Biochemist: The target is an antibiotic biosynthesis monooxygenase from Silicimonas algicola, or possibly one domain of it: MTSSFRIDRFKFPAEHRTALLEAVAATHEVLRTQSGFLRDMIAERTHADGRIEVQTMVEWDATADIPAIKARVKEAQRARAFDTAAALASWGAEADLGWWSEVQTPS

The starting design is an 87-residue minibinder: SNETERERLRREIERVIEELQLKFGQLNGLIQVLYNDPYGPGIEESENETEEDREERERIIRMIEEVIREIPVVQQQLIDLLIQYFS

Structure prediction before any mutation:
């Protein structure tokens, strides 16, 4: 059994950096408490046009219960009145949201 | 102002191009939430979905429709400016 990864990329105007990173951090705090969580990463770069790109990664083992994790994230979002779609739209954020499987290279 | 008409048009063209880029970003982000966000409502209805998921999907679709309606308006602004700039 191999790990799986949730890897997201967001590209957006720099004025929204703090708000986006706060939202990502809030979600990752929830994810770190979930069964099956292995590790996470949040990284950024600045593009020549001045926009910021943030890439996030969360690694899950095969025991992760994705529906239960969804419920916990939604609950936390409701508690802080956070709406992902509205936020991305207001930020003008391009997104690439994806689920990846770990690849084991031959030895 | 001391700027020429051509310089003013160039700046306005750049502003409208940036606005158009932001609109396509908005569209992309909303579509990504429907198709690829495991925490989102999903693109397809299901018998087991919550009312919250259905309402969220419908709201996101309305936001997409609004952005789609806005894009031609911004595109027409750009076309009009380009015609002026090159006339």
């Amino acid at each position: 059994m191999t790990s799986s990864f949730r890897i997201d990329r967001f590209k957006f105007p720099a004025e929204h950096r703090t708000a986006l990173l706060e939202a990502v951090a809030a979600t990752h705090e929830v994810l770190r408490t979930q069964s099956g969580f292995l590790r996470d990463m949040i990284a950024e770069r600045t593009h020549a046009d001045g926009r910021i790109e943030v890439q996030t990664m969360v690694e899950w083992d095969a025991t992760a219960d994705i529906p239960a994790i969804k419920a916990r994230v939604k609950e936390a979002q409701r508690a802080r009145a956070f709406d992902t779609a509205a936020a991305l739209a207001s930020w003008g954020a391009e997104a690439d949201l994806g689920w990846w499987s770990e690849v084991q290279t031959p030895s | 102002s001391n700027e020429t008409e051509r310089e003013r048009l160039r700046r306005e063209i750049e502003r409208v191009i940036e606005e158009l880029q932001l609109k396509f970003g908005q569209l992309n982000g909303l579509i990504q939430v429907l198709y690829n966000d495991p925490y989102g409502p999903g693109i397809e209805e299901s018998e087991n979905e919550t009312e919250e998921d259905r309402e969220e999907r419908e709201r996101i679709i309305r936001m997409i429709e609004e952005v789609i309606r806005e894009i031609p308006v911004v595109q027409q602004q750009l076309i009009d400016l380009l015609i002026q700039y090159f006339s």

How does it sit?

Structural biologist: The structures and binding effects here all come from computation, not experiment. The binder's first helix lies against the target's helical A85 and A89 and its strand residues A95 and L97. The following loop reaches target R6 and the helix bearing K70. The binder's second helix forms salt bridges with K70, K74, R78 and D83, and packs against A85 and A86.

Biochemist: What does Y39K do in the binder's loop?

Structural biologist: It is predicted to weaken binding. Y39 rests against target I69, K70 and V73, whereas the lysine variant cannot be placed with confidence. Trading an aromatic ring for a positive charge beside K70 may be unfavorable. We keep the starting sequence.

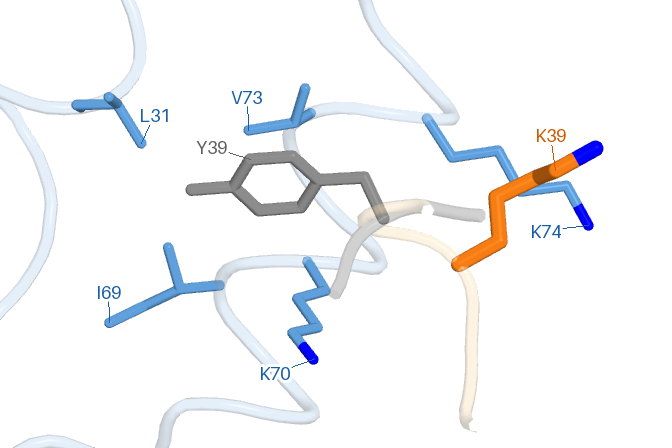
Y39K, with the old side chain gray, the new one orange, and target L31, I69, K70, V73 and K74 blue. Here and below, any dashes link polar atoms that lie close in one sampled model; only those that persist from model to model count as bonds in the text.

Biochemist: And L22F, in the first helix?

Structural biologist: Computed binding goes up. Leucine only grazes target P13 and G92, while phenylalanine packs against W91 and G92, probably because its broad ring covers surface that leucine cannot. Binder N28 also gains contact with target E94, though Y39 loses I69. This becomes the parent sequence, the basis for further mutations.

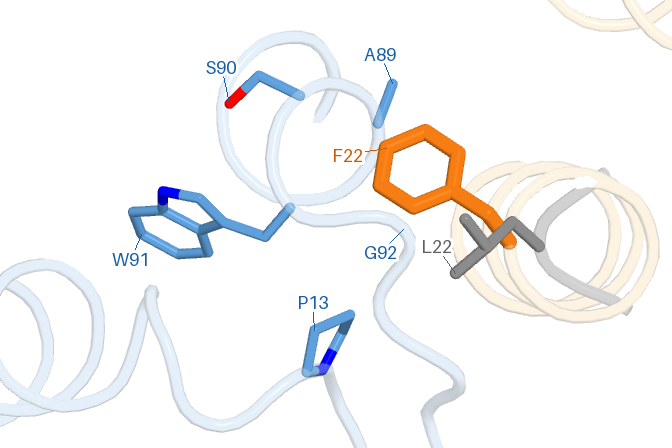
L22F beside target P13, A89, S90, W91 and G92.

Biochemist: What about I60V, in the second helix?

Structural biologist: Predicted binding is about the same. Isoleucine packs against target A85, and valine, a carbon shorter, hardly reaches it. That contact seems to contribute little. The parent sequence retains I60.

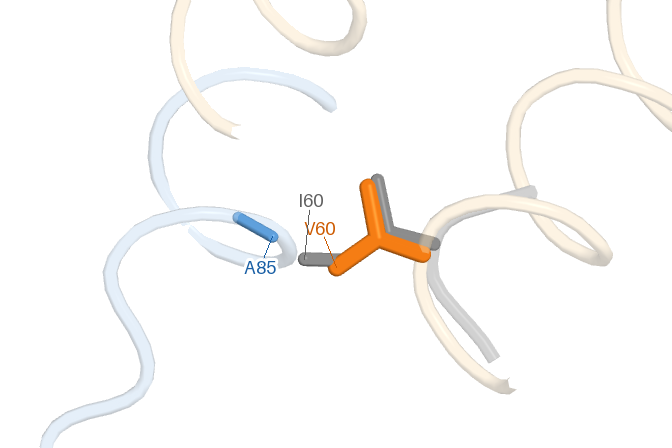
I60V near target A85.

Biochemist: Does G40T change anything in the loop?

Structural biologist: Computed binding holds steady. In the parent sequence, glycine just brushes target K70, and threonine does likewise with K70 and K74. There appears to be room for a small side chain but little for it to grip, so G40 stays.

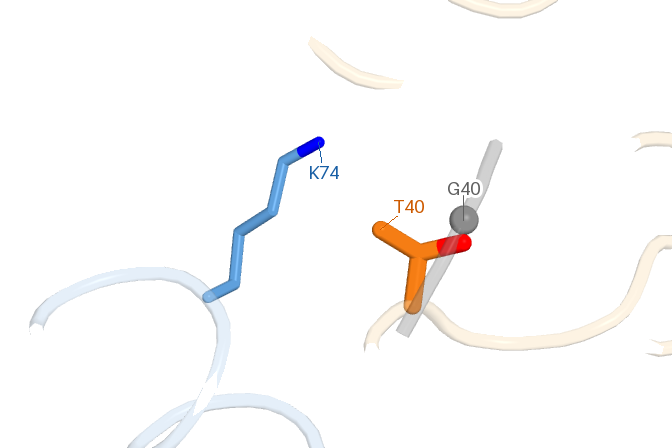
G40T near target K74.

Biochemist: How about Q32R in the first helix with E52G in the second?

Structural biologist: That variant is less likely to bind, by the model. Q32 packs against target A95 and L97 and hydrogen-bonds to L97's backbone. Arginine packs and bonds only at A95. Glycine gives up E52's salt bridge to target R78. Binder N36 also loses its backbone hydrogen bond to target R6, which pairs with binder D37 instead. Either mutation could be responsible, and neither is kept.

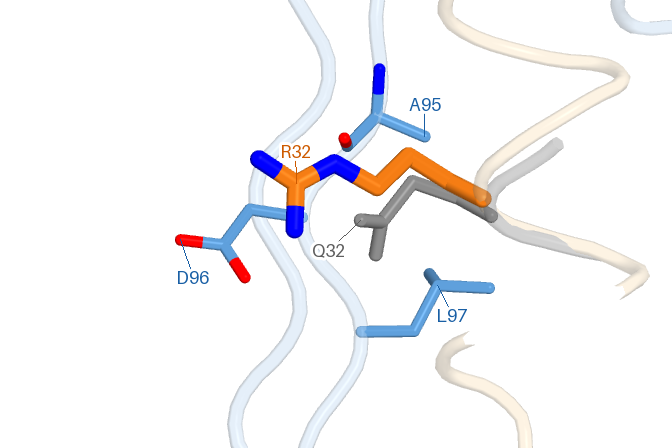
Q32R beside target A95, D96 and L97.

Biochemist: And Q32Y with N36L in the loop?

Structural biologist: They are predicted to destabilize the complex severely. Tyrosine packs along target A95, D96 and L97 and hydrogen-bonds to D96, but the bond to L97's backbone disappears. Leucine loses N36's link to R6 and most of its contact with L97. Binder D37 picks up both partners, yet those new contacts evidently don't compensate. The parent sequence stands.

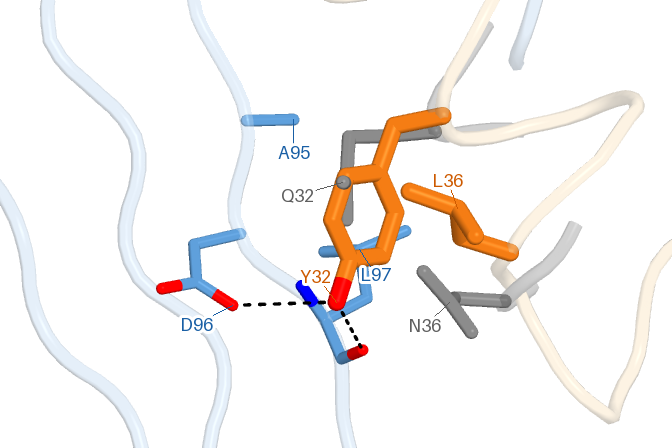
Q32Y and N36L with target A95, D96 and L97.

Biochemist: What happens with F22M plus M63Y in the second helix?

Structural biologist: Computed binding falls sharply. Methionine at 22 touches target P13 and G92 but loses the ring's packing on W91. Tyrosine at 63 meets A85 and A86, as methionine does. Losing W91 is a plausible cost, but the bulky tyrosine could also contribute. Both are dropped.

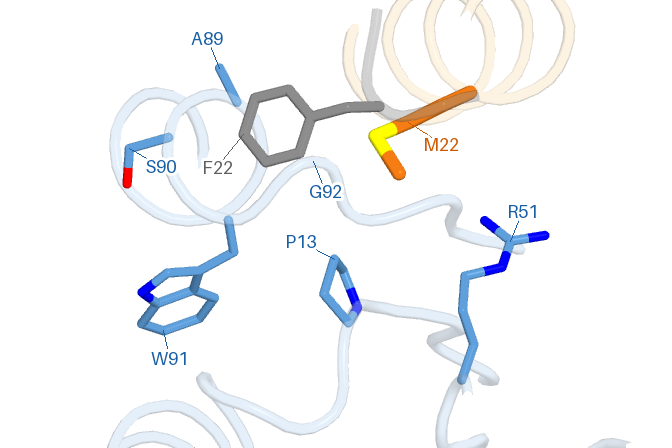
F22M with target P13, R51, A89, S90, W91 and G92.

Biochemist: And M63E alone?

Structural biologist: It is predicted to weaken binding. Glutamate gives up methionine's packing against target A85 and A86 and only skims A89. Alanine methyl groups offer a carboxylate nothing to pair with, so a flexible nonpolar chain probably suits them better. M63 stays.

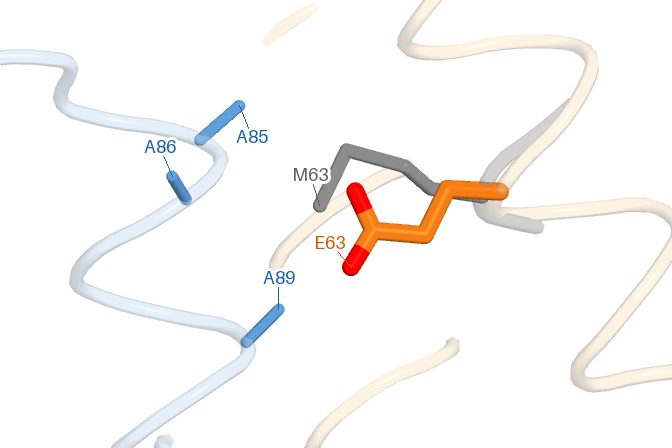
M63E beside target A85, A86 and A89.

Biochemist: What about R59H, in the same helix?

Structural biologist: The variant is about as likely to bind, by the model. Arginine's salt bridge to target D83 gives way to a faint histidine contact. Other contacts appear, including binder D37 with R6 and D53 with K70, so the loss may be small or offset. We keep R59.

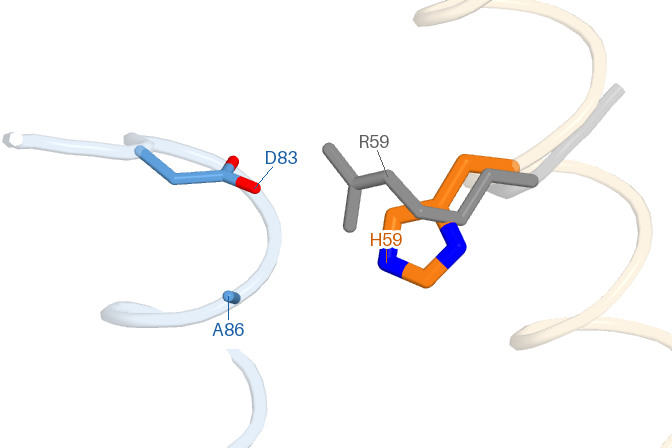
R59H near target D83 and A86.

Biochemist: How does Q32L fare?

Structural biologist: It is predicted to weaken binding greatly. Leucine still packs against target A95 and L97, but cannot hydrogen-bond to L97's backbone, and binder N36 loses its bond to R6. A bulky, branched side chain may sit poorly against this strand and disturb the neighboring loop. The parent sequence keeps Q32.

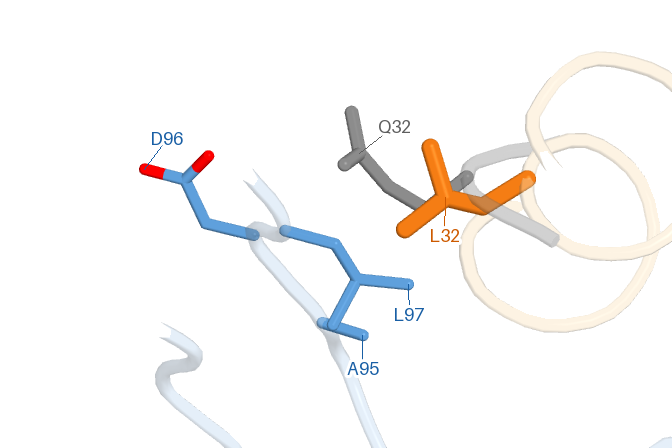
Q32L against target A95, D96 and L97.

Biochemist: And G40A together with E52S?

Structural biologist: Computed binding barely moves. Neither new residue holds a steady target contact, so the light touch on K70 and the salt bridge to R78 both go. Binder Y39 also leaves target V73. These contacts look dispensable, but neither mutation is adopted.

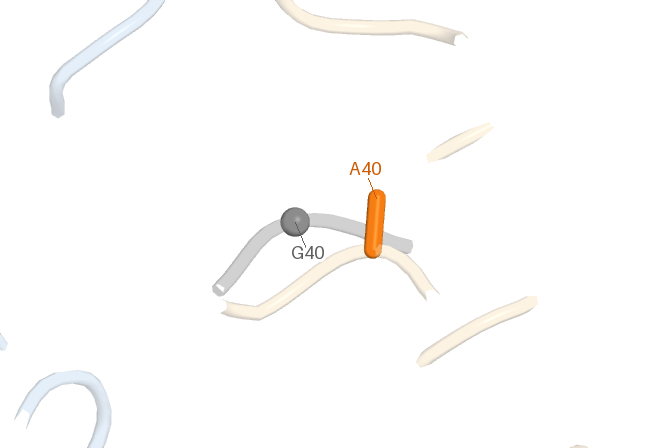
G40A, with no target residue close enough to be drawn.

Biochemist: What does E52Y do?

Structural biologist: The predicted stability of the complex is essentially unchanged. Tyrosine packs against target R78 in place of the salt bridge, while binder D53 takes over the charge pairing. Arginine can accommodate either a ring or an acid, which may explain the even trade. E52 stays.

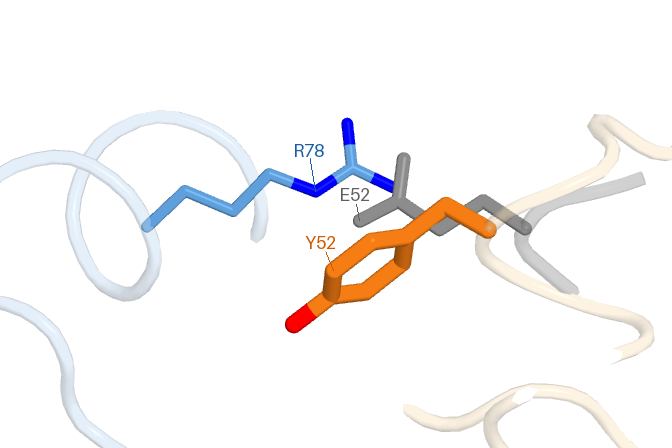
E52Y beside target R78.

Biochemist: What about N28H with L30Y, both in the first helix?

Structural biologist: That variant is far less likely to bind, by the model. In the parent sequence, N28 packs against target E94 and hydrogen-bonds to A95's backbone, while L30 sits on A85 and A89. With both rings introduced, no reliable binding arrangement emerges. Crowding is plausible, though I can't assign it to either position. Neither is kept.

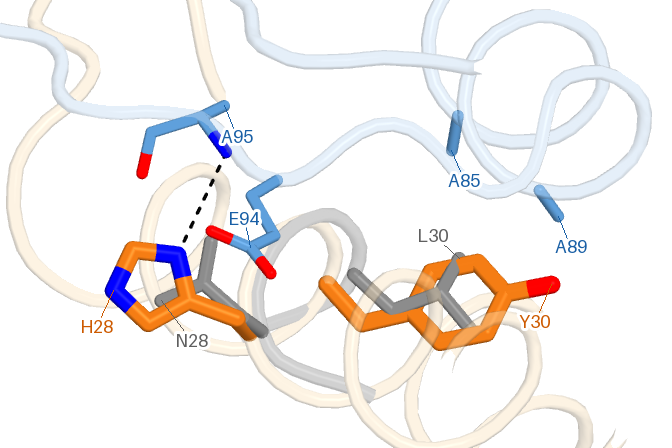
N28H and L30Y with target A85, A89, E94 and A95.

Biochemist: And F22W with Q32L?

Structural biologist: Computed binding drops steeply. F22's packing on target W91 and G92 and Q32's hold on the strand give way to an uncertain placement. Q32L alone already carries a large predicted penalty, so this says little about tryptophan. The parent sequence is unchanged.

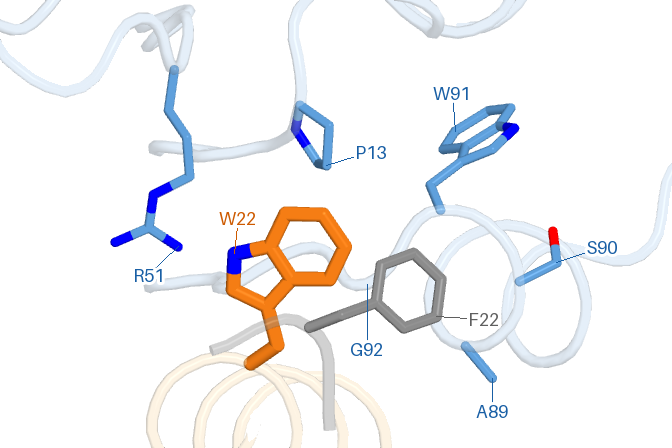
F22W with target P13, R51, A89, S90, W91 and G92.

Biochemist: How about R59M?

Structural biologist: It makes no clear difference to predicted binding. Methionine cannot form the salt bridge and scarcely touches target D83, while binder Y39 gains a backbone hydrogen bond to K74. As with histidine, the charge seems optional. R59 remains.

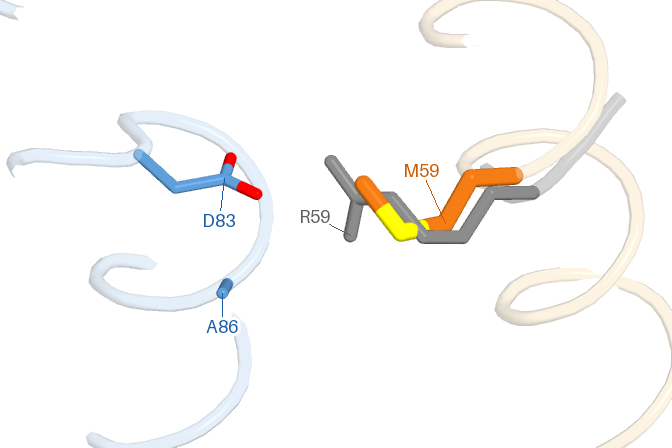
R59M near target D83 and A86.

Biochemist: And E52F combined with R59I?

Structural biologist: The pair is predicted to destabilize the complex. Phenylalanine packs against target R78 and isoleucine makes no lasting contact, so the salt bridges to R78 and D83 are lost together. Other variants tolerate losing either, which suggests a cumulative cost, though these particular side chains could also be responsible. Both are set aside.

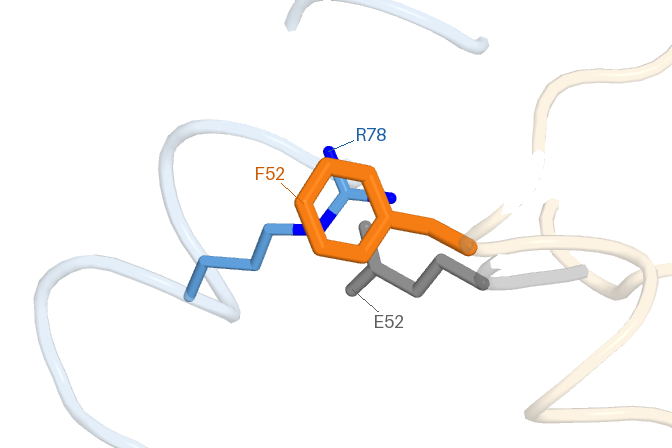
E52F beside target R78.

Biochemist: What happens with N28S and Q32A?

Structural biologist: Together they are predicted to strengthen binding. Serine preserves asparagine's packing on target E94 and its hydrogen bond to A95's backbone. Alanine still meets A95 and L97, without glutamine's hydrogen bond, and binder G29 gains a backbone-to-backbone bond with target A93. Smaller side chains may let the helix settle closer, although neither mutation can be credited alone. Since alanine also lacks the L97 bond, leucine's predicted penalty more likely involves its bulk. This is the new parent sequence.

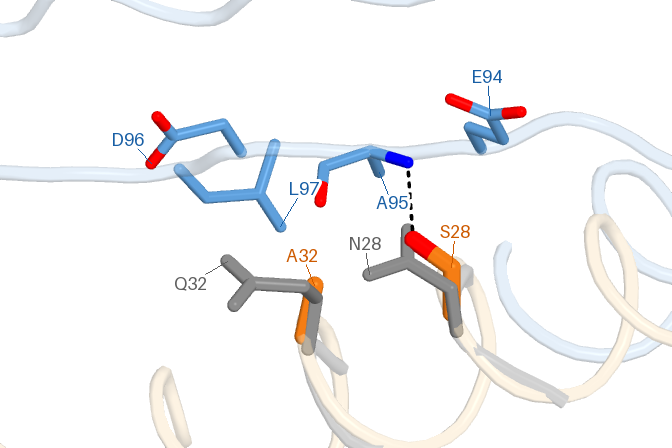
N28S and Q32A against target E94, A95, D96 and L97.

Biochemist: And D53E, in the second helix?

Structural biologist: Computed binding stays level. D53 pairs with target K74 in this parent sequence, while the longer glutamate finds no steady partner. Binder E56 also pairs with K74, perhaps making the loss cheap. We retain D53.

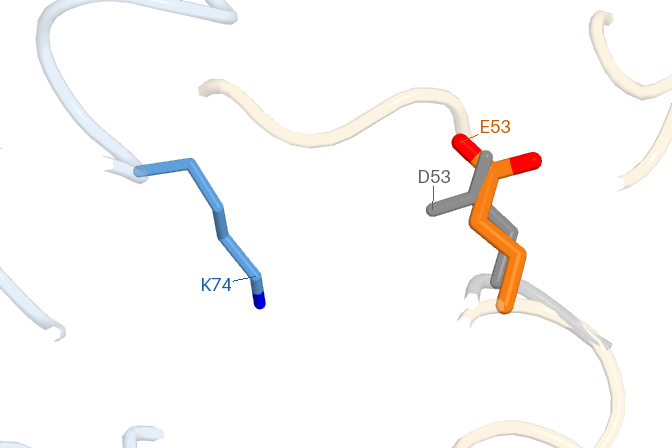
D53E near target K74.

Biochemist: Which design comes out best overall?

Structural biologist: The one carrying L22F, N28S and Q32A. It has a confidently modelled interface and is far more likely to bind than the starting design, by the model.

Its sequence is: SNETERERLRREIERVIEELQFKFGQLSGLIAVLYNDPYGPGIEESENETEEDREERERIIRMIEEVIREIPVVQQQLIDLLIQYFS

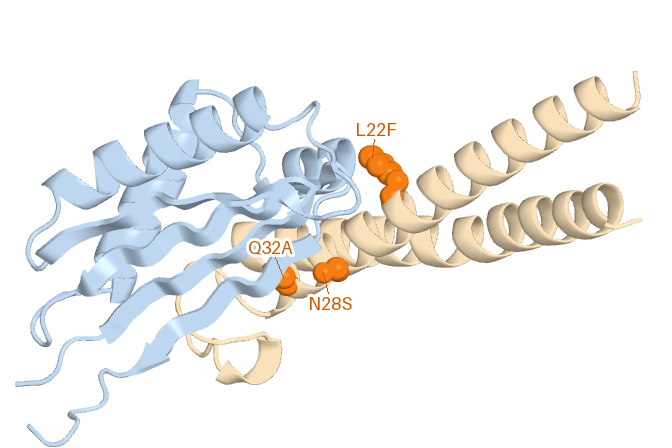
The final complex, with the target pale blue, the binder pale orange and side chains that differ from the start as orange spheres.

Biochemist: So what does this target want from a binder?

Structural biologist: The predictions favor a first helix that fits closely. Put phenylalanine at binder position 22 against target W91 and G92, and small residues at 28 and 32, serine and alanine together, along the E94 to L97 strand. Preserve G29's backbone bond to A93, Q26's bond to A89 and N36's link to R6. Nonpolar L30 and M63 suit the alanine-rich helix around A85.

The second helix's charges complement target K74, R78 and D83, but those at binder positions 52, 53 and 59 look individually replaceable, and positions 40 and 60 accept modest changes. The predictions argue against leucine at 32, glutamate at 63 and lysine at 39, although Y39 is not among the final design's main contacts. They also suggest caution about adding rings where the first helix already meets the target at 28, 30 and 32, or removing the charges at 52 and 59 together.